Scientist: A phenylalanine on one of the target's strands sits amid the binder's hydrophobic side chains. That target is the Fe2OG dioxygenase domain of the Citrus leaf blotch virus RNA replication polyprotein.

Its sequence is: DFNCALINFYEANSSLGFHRDNERVYNDDPILTVCTFGEGRFTIEFKDQVTSFLMTAGSFFLMPKGFQKKARHSVSNEMSRVSITFRKHV

The starting 63-residue minibinder is: MKKKAYIIKIGEFLGIHVIFDPNSTEPLNAPGLVVPEDATVEEVKEILRKQFGDDFEFIYIEL

The two are predicted to dock like this:
Amino acid sequence: DFNCALINFYEANSSLGFHRDNERVYNDDPILTVCTFGEGRFTIEFKDQVTSFLMTAGSFFLMPKGFQKKARHSVSNEMSRVSITFRKHV
Amino acid sequence: MKKKAYIIKIGEFLGIHVIFDPNSTEPLNAPGLVVPEDATVEEVKEILRKQFGDDFEFIYIEL
């Protein structure tokens, strides 16, 4: 089902605030992110709840279909990191 | 060593976080996963086992 992959390079001490991928073509579909180097701290906001976990090299996180309609996420990293994000595109 | 999989209940959704050895290329096979929208926790476990093998420690977290 995934037909698009984006490789992301993040410099040390980077952060991306709470957001949703707002493009219409992505909002309902699952998103898979794989960490290939470094690590990042992912934080999920759902309603009034916030939880976080560490995305280390050699791990992935699958956000299921519909997830971004209900939740936001943020990510930050102290050391540089590389991720690959798989999505469905038109 | 055993792989870890966190199955995270986020409202009505199950987020899936899987951790392999740092140098493993297995995570790059993850795009082949097909997880039904209404999959149960047990169904998710079986999907992961079929794709990546039986050597998982599963941890359930509810938000």

How do they meet?

Colleague: The structures are computed, so every binding effect is a prediction rather than a measurement. Your phenylalanine is target Phe60. The binder's second strand pairs with the target's backbone there, with mostly hydrophobic contacts on either side. Each trial changes the parent, the best binder so far.

Scientist: If the binder carries Val18→Ile and Pro27→Ala, does binding get stronger?

Colleague: No, it is predicted to weaken greatly. Binder residue 18 keeps its backbone hydrogen bond and packing with target Phe60, and binder residue 27, in the first helix, still meets target Gly58. The contacts don't explain the loss, and the parent stays.

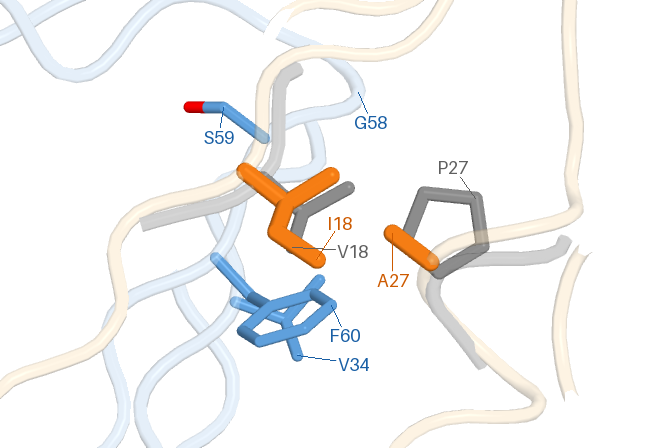
Val18→Ile and Pro27→Ala, with old side chains gray, new ones orange, and target residues, including Gly58 and Phe60, blue. These views use one predicted model apiece and draw its polar contacts as dashes; only those that persist from model to model count as bonds in the text.

Scientist: Does His17→Ile with Pro22→Thr weaken the interaction?

Colleague: Yes, sharply, in the prediction. Like histidine, Ile17 on the pairing strand contacts target Phe53, Met55 and Phe61, while binder loop residue 22 remains peripheral. Elsewhere, binder Ile10 loses target Ile44 and binder Phe13 loses target Phe67, though other contacts form. Neither change can be blamed alone.

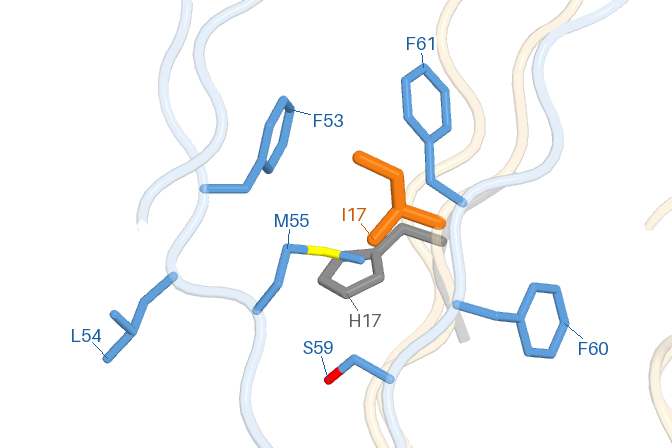
His17→Ile beside target Phe53, Met55 and Phe61.

Scientist: With Tyr6→Gln and Ile61→Lys, does the binder become less sticky?

Colleague: No, it is predicted to become stickier, and both changes enter the parent. Neither strand position had a steady target contact. Now Gln6 grazes target Phe53, Lys61 hydrogen-bonds to target Thr51, and binder Leu63 gains target Ile44 and Phe46. A long polar side chain plausibly suits that threonine, but its contribution isn't isolated.

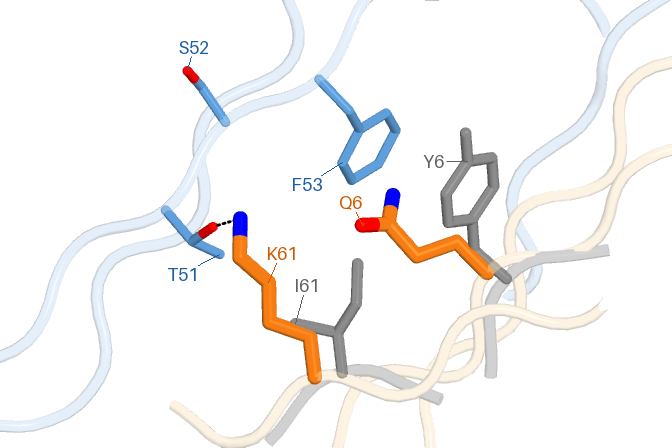
Ile61→Lys and Tyr6→Gln near target Thr51, Ser52 and Phe53.

Scientist: Would Ile16→Leu with Val18→Ile strengthen binding?

Colleague: No, predicted binding falls steeply. Both positions keep their backbone bonds and packing, with target Leu62 and Phe60 respectively. Val18→Ile now appears in two large losses, which casts suspicion on its extra bulk without proving anything.

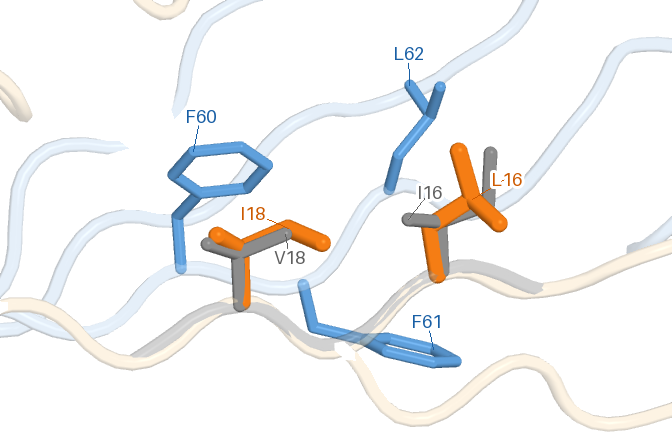
Ile16→Leu and Val18→Ile along target Phe60, Phe61 and Leu62.

Scientist: Do Phe13→Tyr and Ile19→Pro weaken the interaction?

Colleague: No, the modelled interaction is essentially unaffected, and the parent stays. Tyr13 trades target Pro64 for Phe67. Pro19 only brushes target Ser59, where isoleucine packed, and binder Phe20 loses its backbone bond to target Gly58. New contacts from binder Ile8 and Ile10 may compensate.

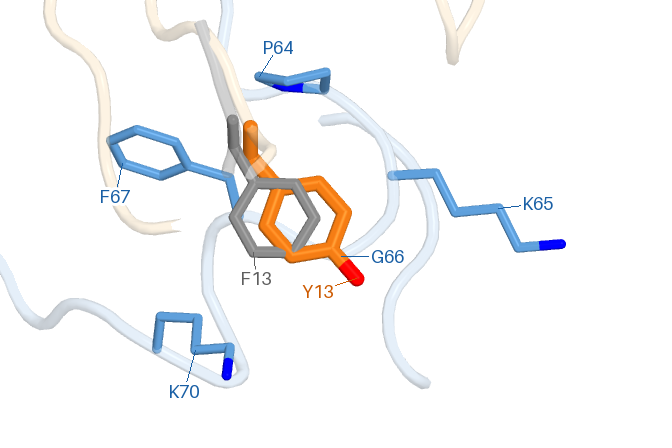
Phe13→Tyr beside target Pro64, Phe67 and Lys70.

Scientist: Is the binder less sticky with Phe13→Leu?

Colleague: No, it is computed to be stickier, so Leu13 joins the parent. At the start of the pairing strand, it keeps target Pro64, Gly66 and Lys70 but gives up Lys65. Binder Val35 also loses target Leu62. The smaller side chain may fit more comfortably, though no added contact explains the gain.

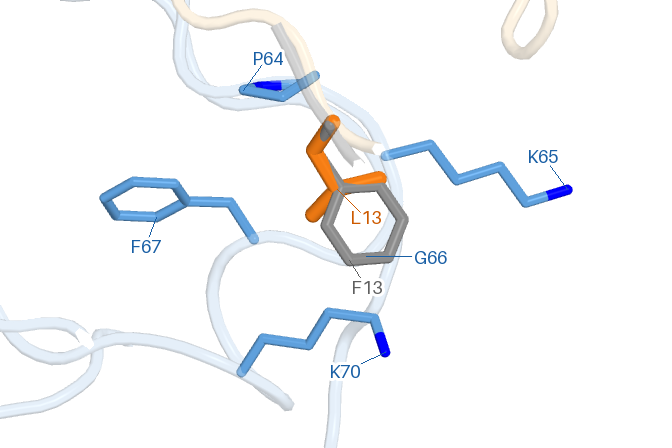
Phe13→Leu beside target Pro64, Gly66 and Lys70.

Scientist: If the binder carries His17→Ser, does it bind more strongly?

Colleague: No, it is expected to bind more weakly. In this parent, histidine lies against target Phe53 and Phe61 and hydrogen-bonds to the backbone of target Leu54. Serine retains only the Phe53 contact, probably because it is too short to reach the others.

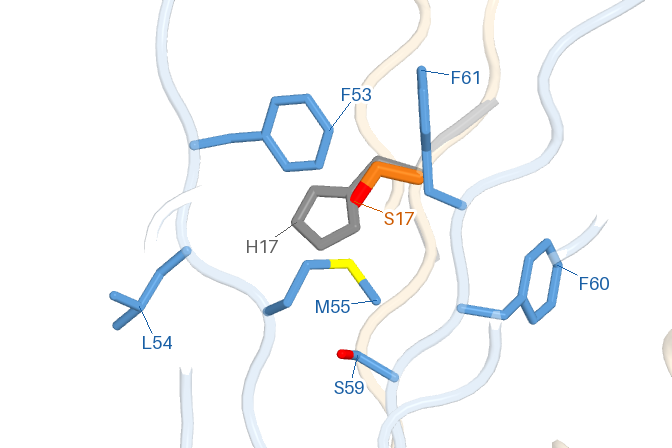
His17→Ser near target Phe53, Leu54 and Phe61.

Scientist: Does Leu33→Ile loosen the interaction?

Colleague: No, predicted binding is about the same, and leucine stays. This binder loop residue goes from resting on target Phe60 to skimming it and target Leu62, suggesting some latitude in the packing here.

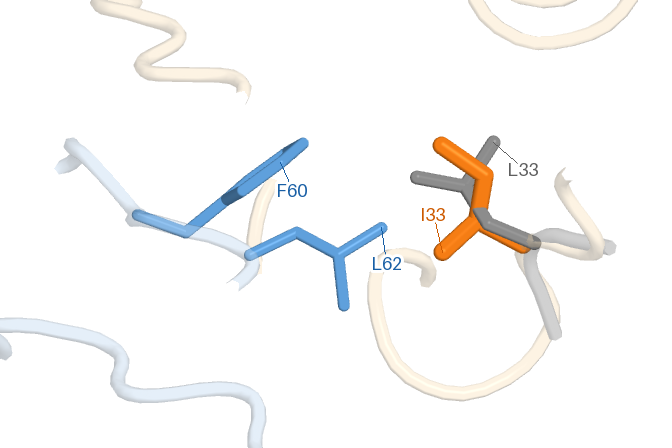
Leu33→Ile near target Phe60 and Leu62.

Scientist: With Leu48→Tyr, does the binder become less sticky?

Colleague: Yes, far less, by prediction. Leucine, in the binder's second helix, hardly reaches target Phe60. The variant cannot be placed reliably on the target, so its contacts are unknown. A bulky ring might disturb the binder's own packing, but that is conjecture.

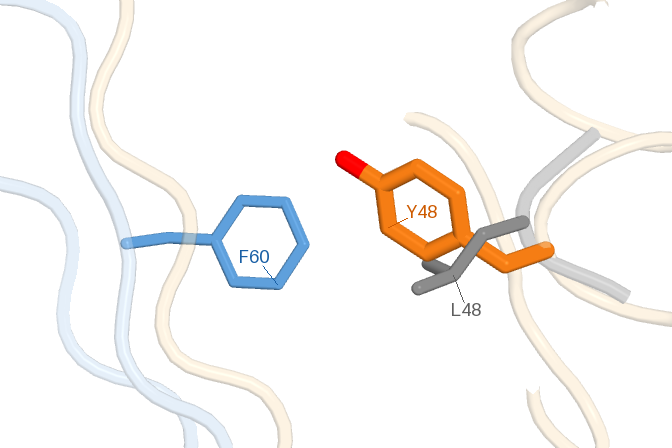
Leu48→Tyr near target Phe60, with the variant overlaid on the parent's pose.

Scientist: Would Ile16→Val make binding stronger?

Colleague: No, it is predicted to stay about level, so isoleucine remains. The shorter valine keeps the backbone bond to target Leu62 but loses the packing, while binder Val35 picks up that leucine, perhaps compensating. The salt bridge from binder Glu37 to target Lys65 also disappears.

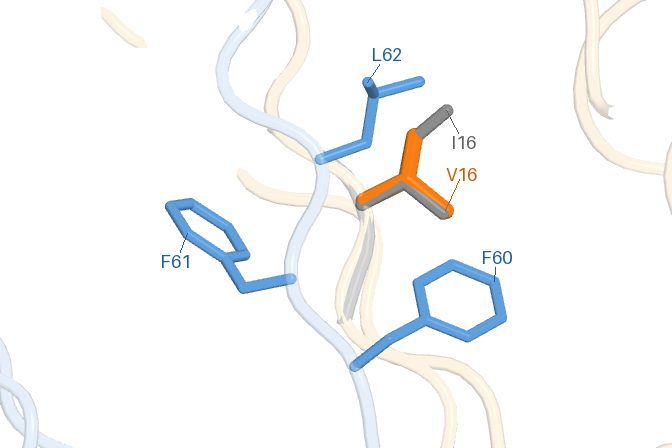
Ile16→Val beside target Phe60, Phe61 and Leu62.

Scientist: Does Ala30→Leu weaken the interaction?

Colleague: Yes, the modelled interaction weakens. Alanine in the binder's first helix fits against target Leu32 and Phe60. Leucine keeps Phe60 but reaches target Val34 instead of Leu32. Binder Pro27 and Pro31 lose target Gly58 and Leu32 respectively, suggesting that the added bulk displaces the helix.

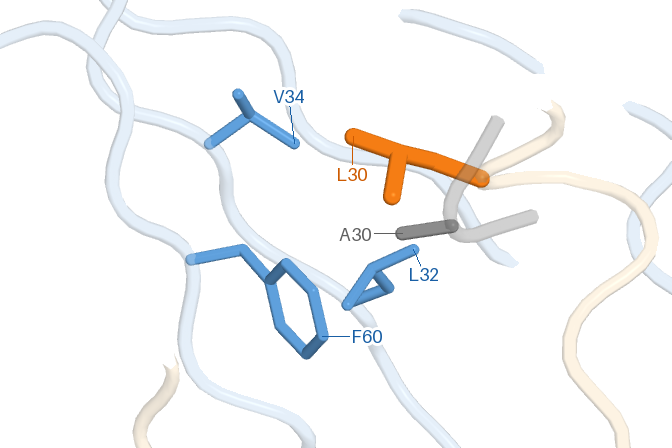
Ala30→Leu among target Leu32, Val34 and Phe60.

Scientist: Do Leu13→Gln and Leu63→Ala make the binder less sticky?

Colleague: Yes, less sticky in the prediction. Gln13 makes only glancing contacts where leucine packed against target Pro64, Gly66 and Lys70. At the binder's end, Ala63 gives up target Ile44, Phe46 and Val50, and binder Lys61 loses its bond to target Thr51. Lost packing at either site could be responsible.

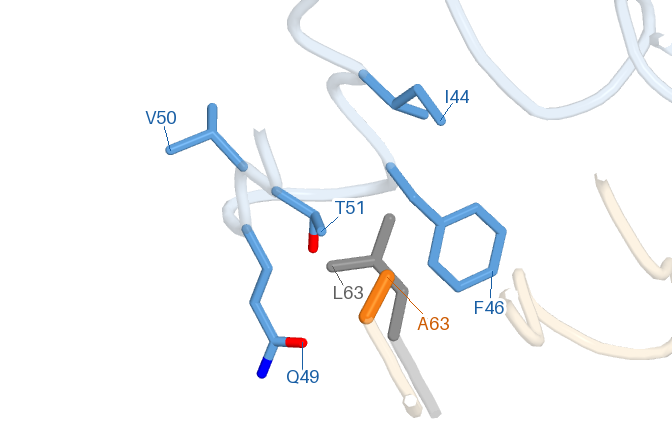
Leu63→Ala near target Ile44, Phe46, Val50 and Thr51.

Scientist: If the binder carries Glu37→Ser, does binding strengthen?

Colleague: No, it is predicted to become much weaker. The loop glutamate forms a salt bridge with target Lys65, which short, neutral serine scarcely reaches. Yet the bridge also vanishes with Ile16→Val at no clear cost, so keeping a negative charge nearby may matter more than that exact pairing.

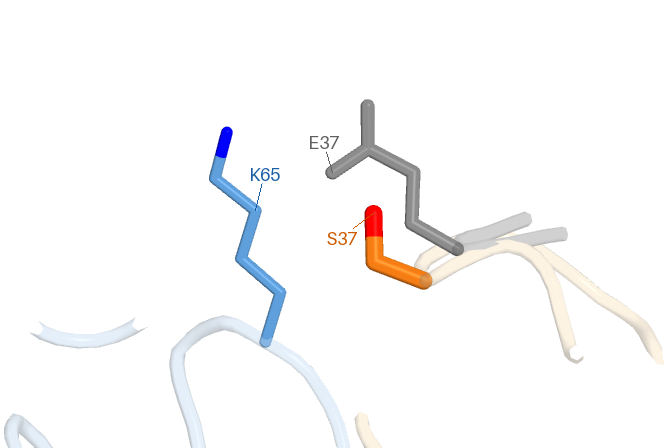
Glu37→Ser beside target Lys65.

Scientist: Does Ile16→Leu alone weaken the interaction?

Colleague: No, computed binding is essentially unaffected, and the parent stands. Leucine preserves the backbone bond and packing with target Leu62. That points further toward Val18→Ile as the trouble in their earlier pairing, although the parent then had Phe13.

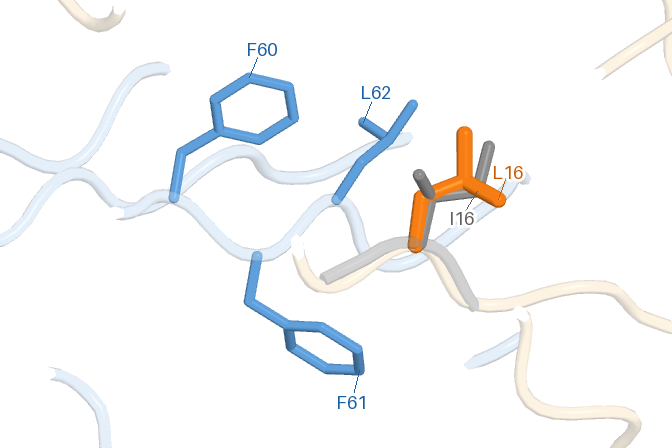
Ile16→Leu beside target Phe60, Phe61 and Leu62.

Scientist: With His17→Tyr and Phe56→Tyr, is the binder less sticky?

Colleague: Yes, the predicted loss is large. Tyr17 keeps histidine's contacts, including the bond to target Leu54, and adds packing with target Leu54, Met55 and Ser59. However, binder Leu13 loses target Pro64, and binder Leu63 loses target Ile44. Binder residue 56, in the third strand, has no steady target contact either way but could affect the fold, so the cause is unresolved.

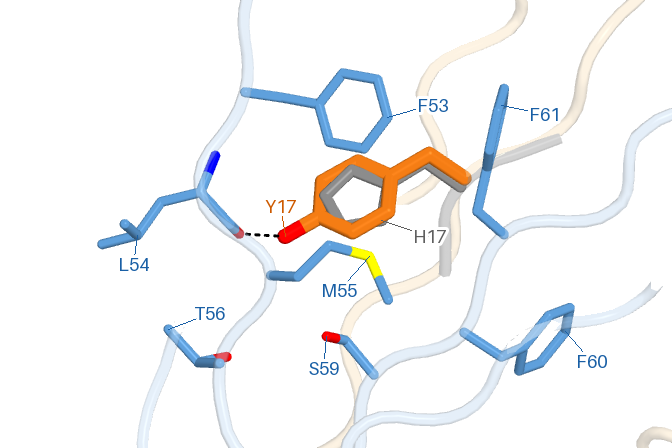
His17→Tyr among target Phe53, Leu54, Met55 and Phe61.

Scientist: Would Leu13→Glu with Ala30→Gly strengthen binding?

Colleague: No, it is expected to stay about the same, and neither change is kept. Glu13 holds target Pro64 but loses Gly66 and Lys70, while Gly30 retains little of alanine's contact with target Leu32 and Phe60. The thinner contacts don't explain why this is tolerated.

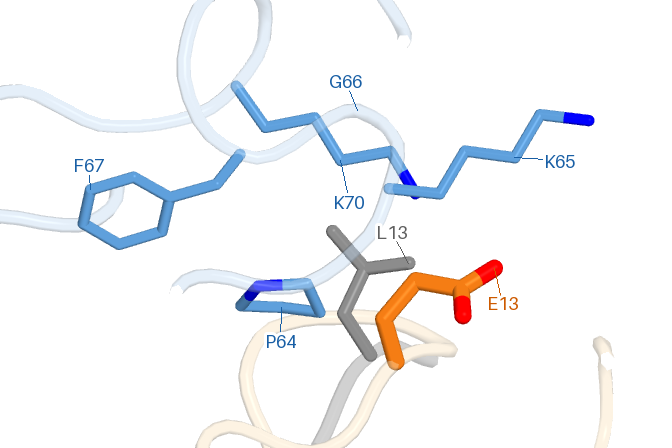
Leu13→Glu near target Pro64, Lys65 and Lys70.

Scientist: Do Gly15→Leu and Lys61→Glu weaken the interaction?

Colleague: Yes, it is predicted to weaken. Glu61 still hydrogen-bonds to target Thr51. Where glycine made little contact, Leu15 reaches target Ile44, Phe53, Met63 and Phe67, but binder His17 and Phe20 lose their bonds to target Leu54 and Gly58. The new side chain may pry the pairing strand away, though the charge reversal could contribute.

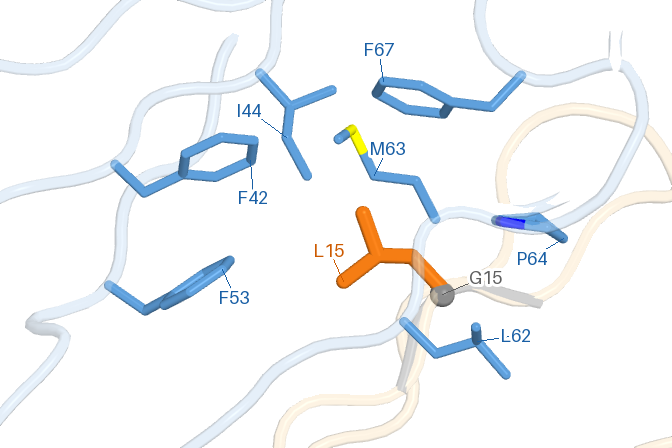
Gly15→Leu among target Ile44, Phe53, Met63 and Phe67.

Scientist: With Gly15→Leu and His17→Phe, does the binder become less sticky?

Colleague: Yes, much less, as modelled. Both side chains touch more of the target, including Met63 and Met55 respectively, but phenylalanine cannot make histidine's bond to target Leu54. Binder Ile19 loses target Ser59 and binder Phe20 its bond to Gly58. Both Leu15 variants share those losses, which suggests crowding.

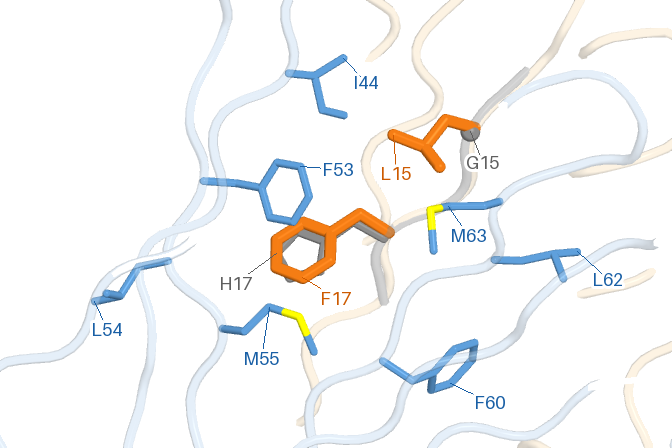
His17→Phe and Gly15→Leu near target Ile44, Phe53, Met55 and Met63.

Scientist: If the binder carries Pro27→Glu and Leu63→Ala, does binding get stronger?

Colleague: No, predicted binding is about unchanged, and the parent stays. Glu27 keeps target Gly58 and adds Val34. Ala63 retains only target Thr51, but binder Ile10 takes over target Ile44, Gln49 and Val50, which may offset the missing leucine.

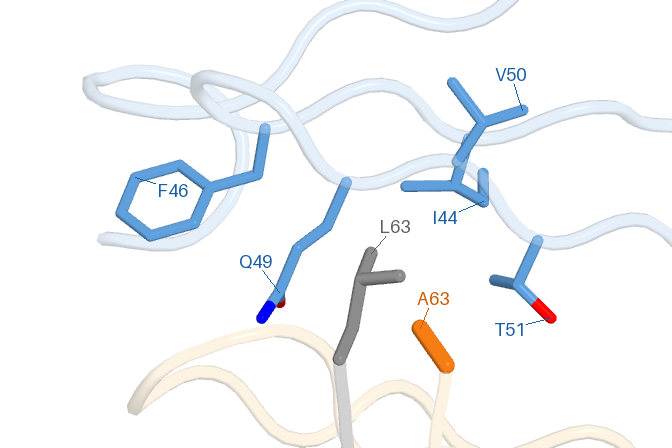
Leu63→Ala near target Ile44, Gln49, Val50 and Thr51.

Scientist: Which design is best overall?

Colleague: The one carrying Tyr6→Gln, Phe13→Leu and Ile61→Lys. It is predicted to bind far better than the start, with a confidently modelled interface.

Its sequence is: MKKKAQIIKIGELLGIHVIFDPNSTEPLNAPGLVVPEDATVEEVKEILRKQFGDDFEFIYKEL

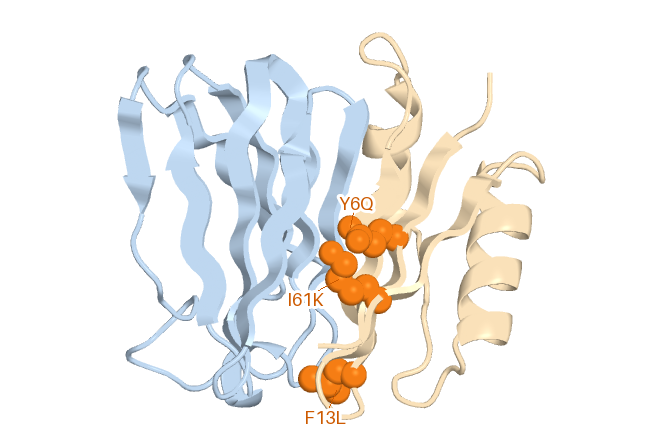
The final complex, with the target pale blue, the binder pale orange and side chains that differ from the start as orange spheres.

Scientist: So what does this target want from a binder?

Colleague: The predictions favor backbone pairing from binder residues 16, 18 and 20 to target Leu62, Phe60 and Gly58, with hydrophobic side chains around Phe60. Along that binder strand, they favor leucine over phenylalanine at 13, an aliphatic residue at 16, and histidine at 17, which combines ring packing with a hydrogen bond. Glycine at 15 and valine at 18 also look preferable, judging from paired changes.

Around the strand, they favor a small binder residue at 30, glutamate at 37 near target Lys65, and Gln6 together with Lys61, which bonds to target Thr51. Binder Leu63 covers target Ile44 and Phe46, though it isn't always needed. They argue against extra bulk at binder positions 15, 18, 30 and 48, and against trading the strand's hydrogen bonds for more packing.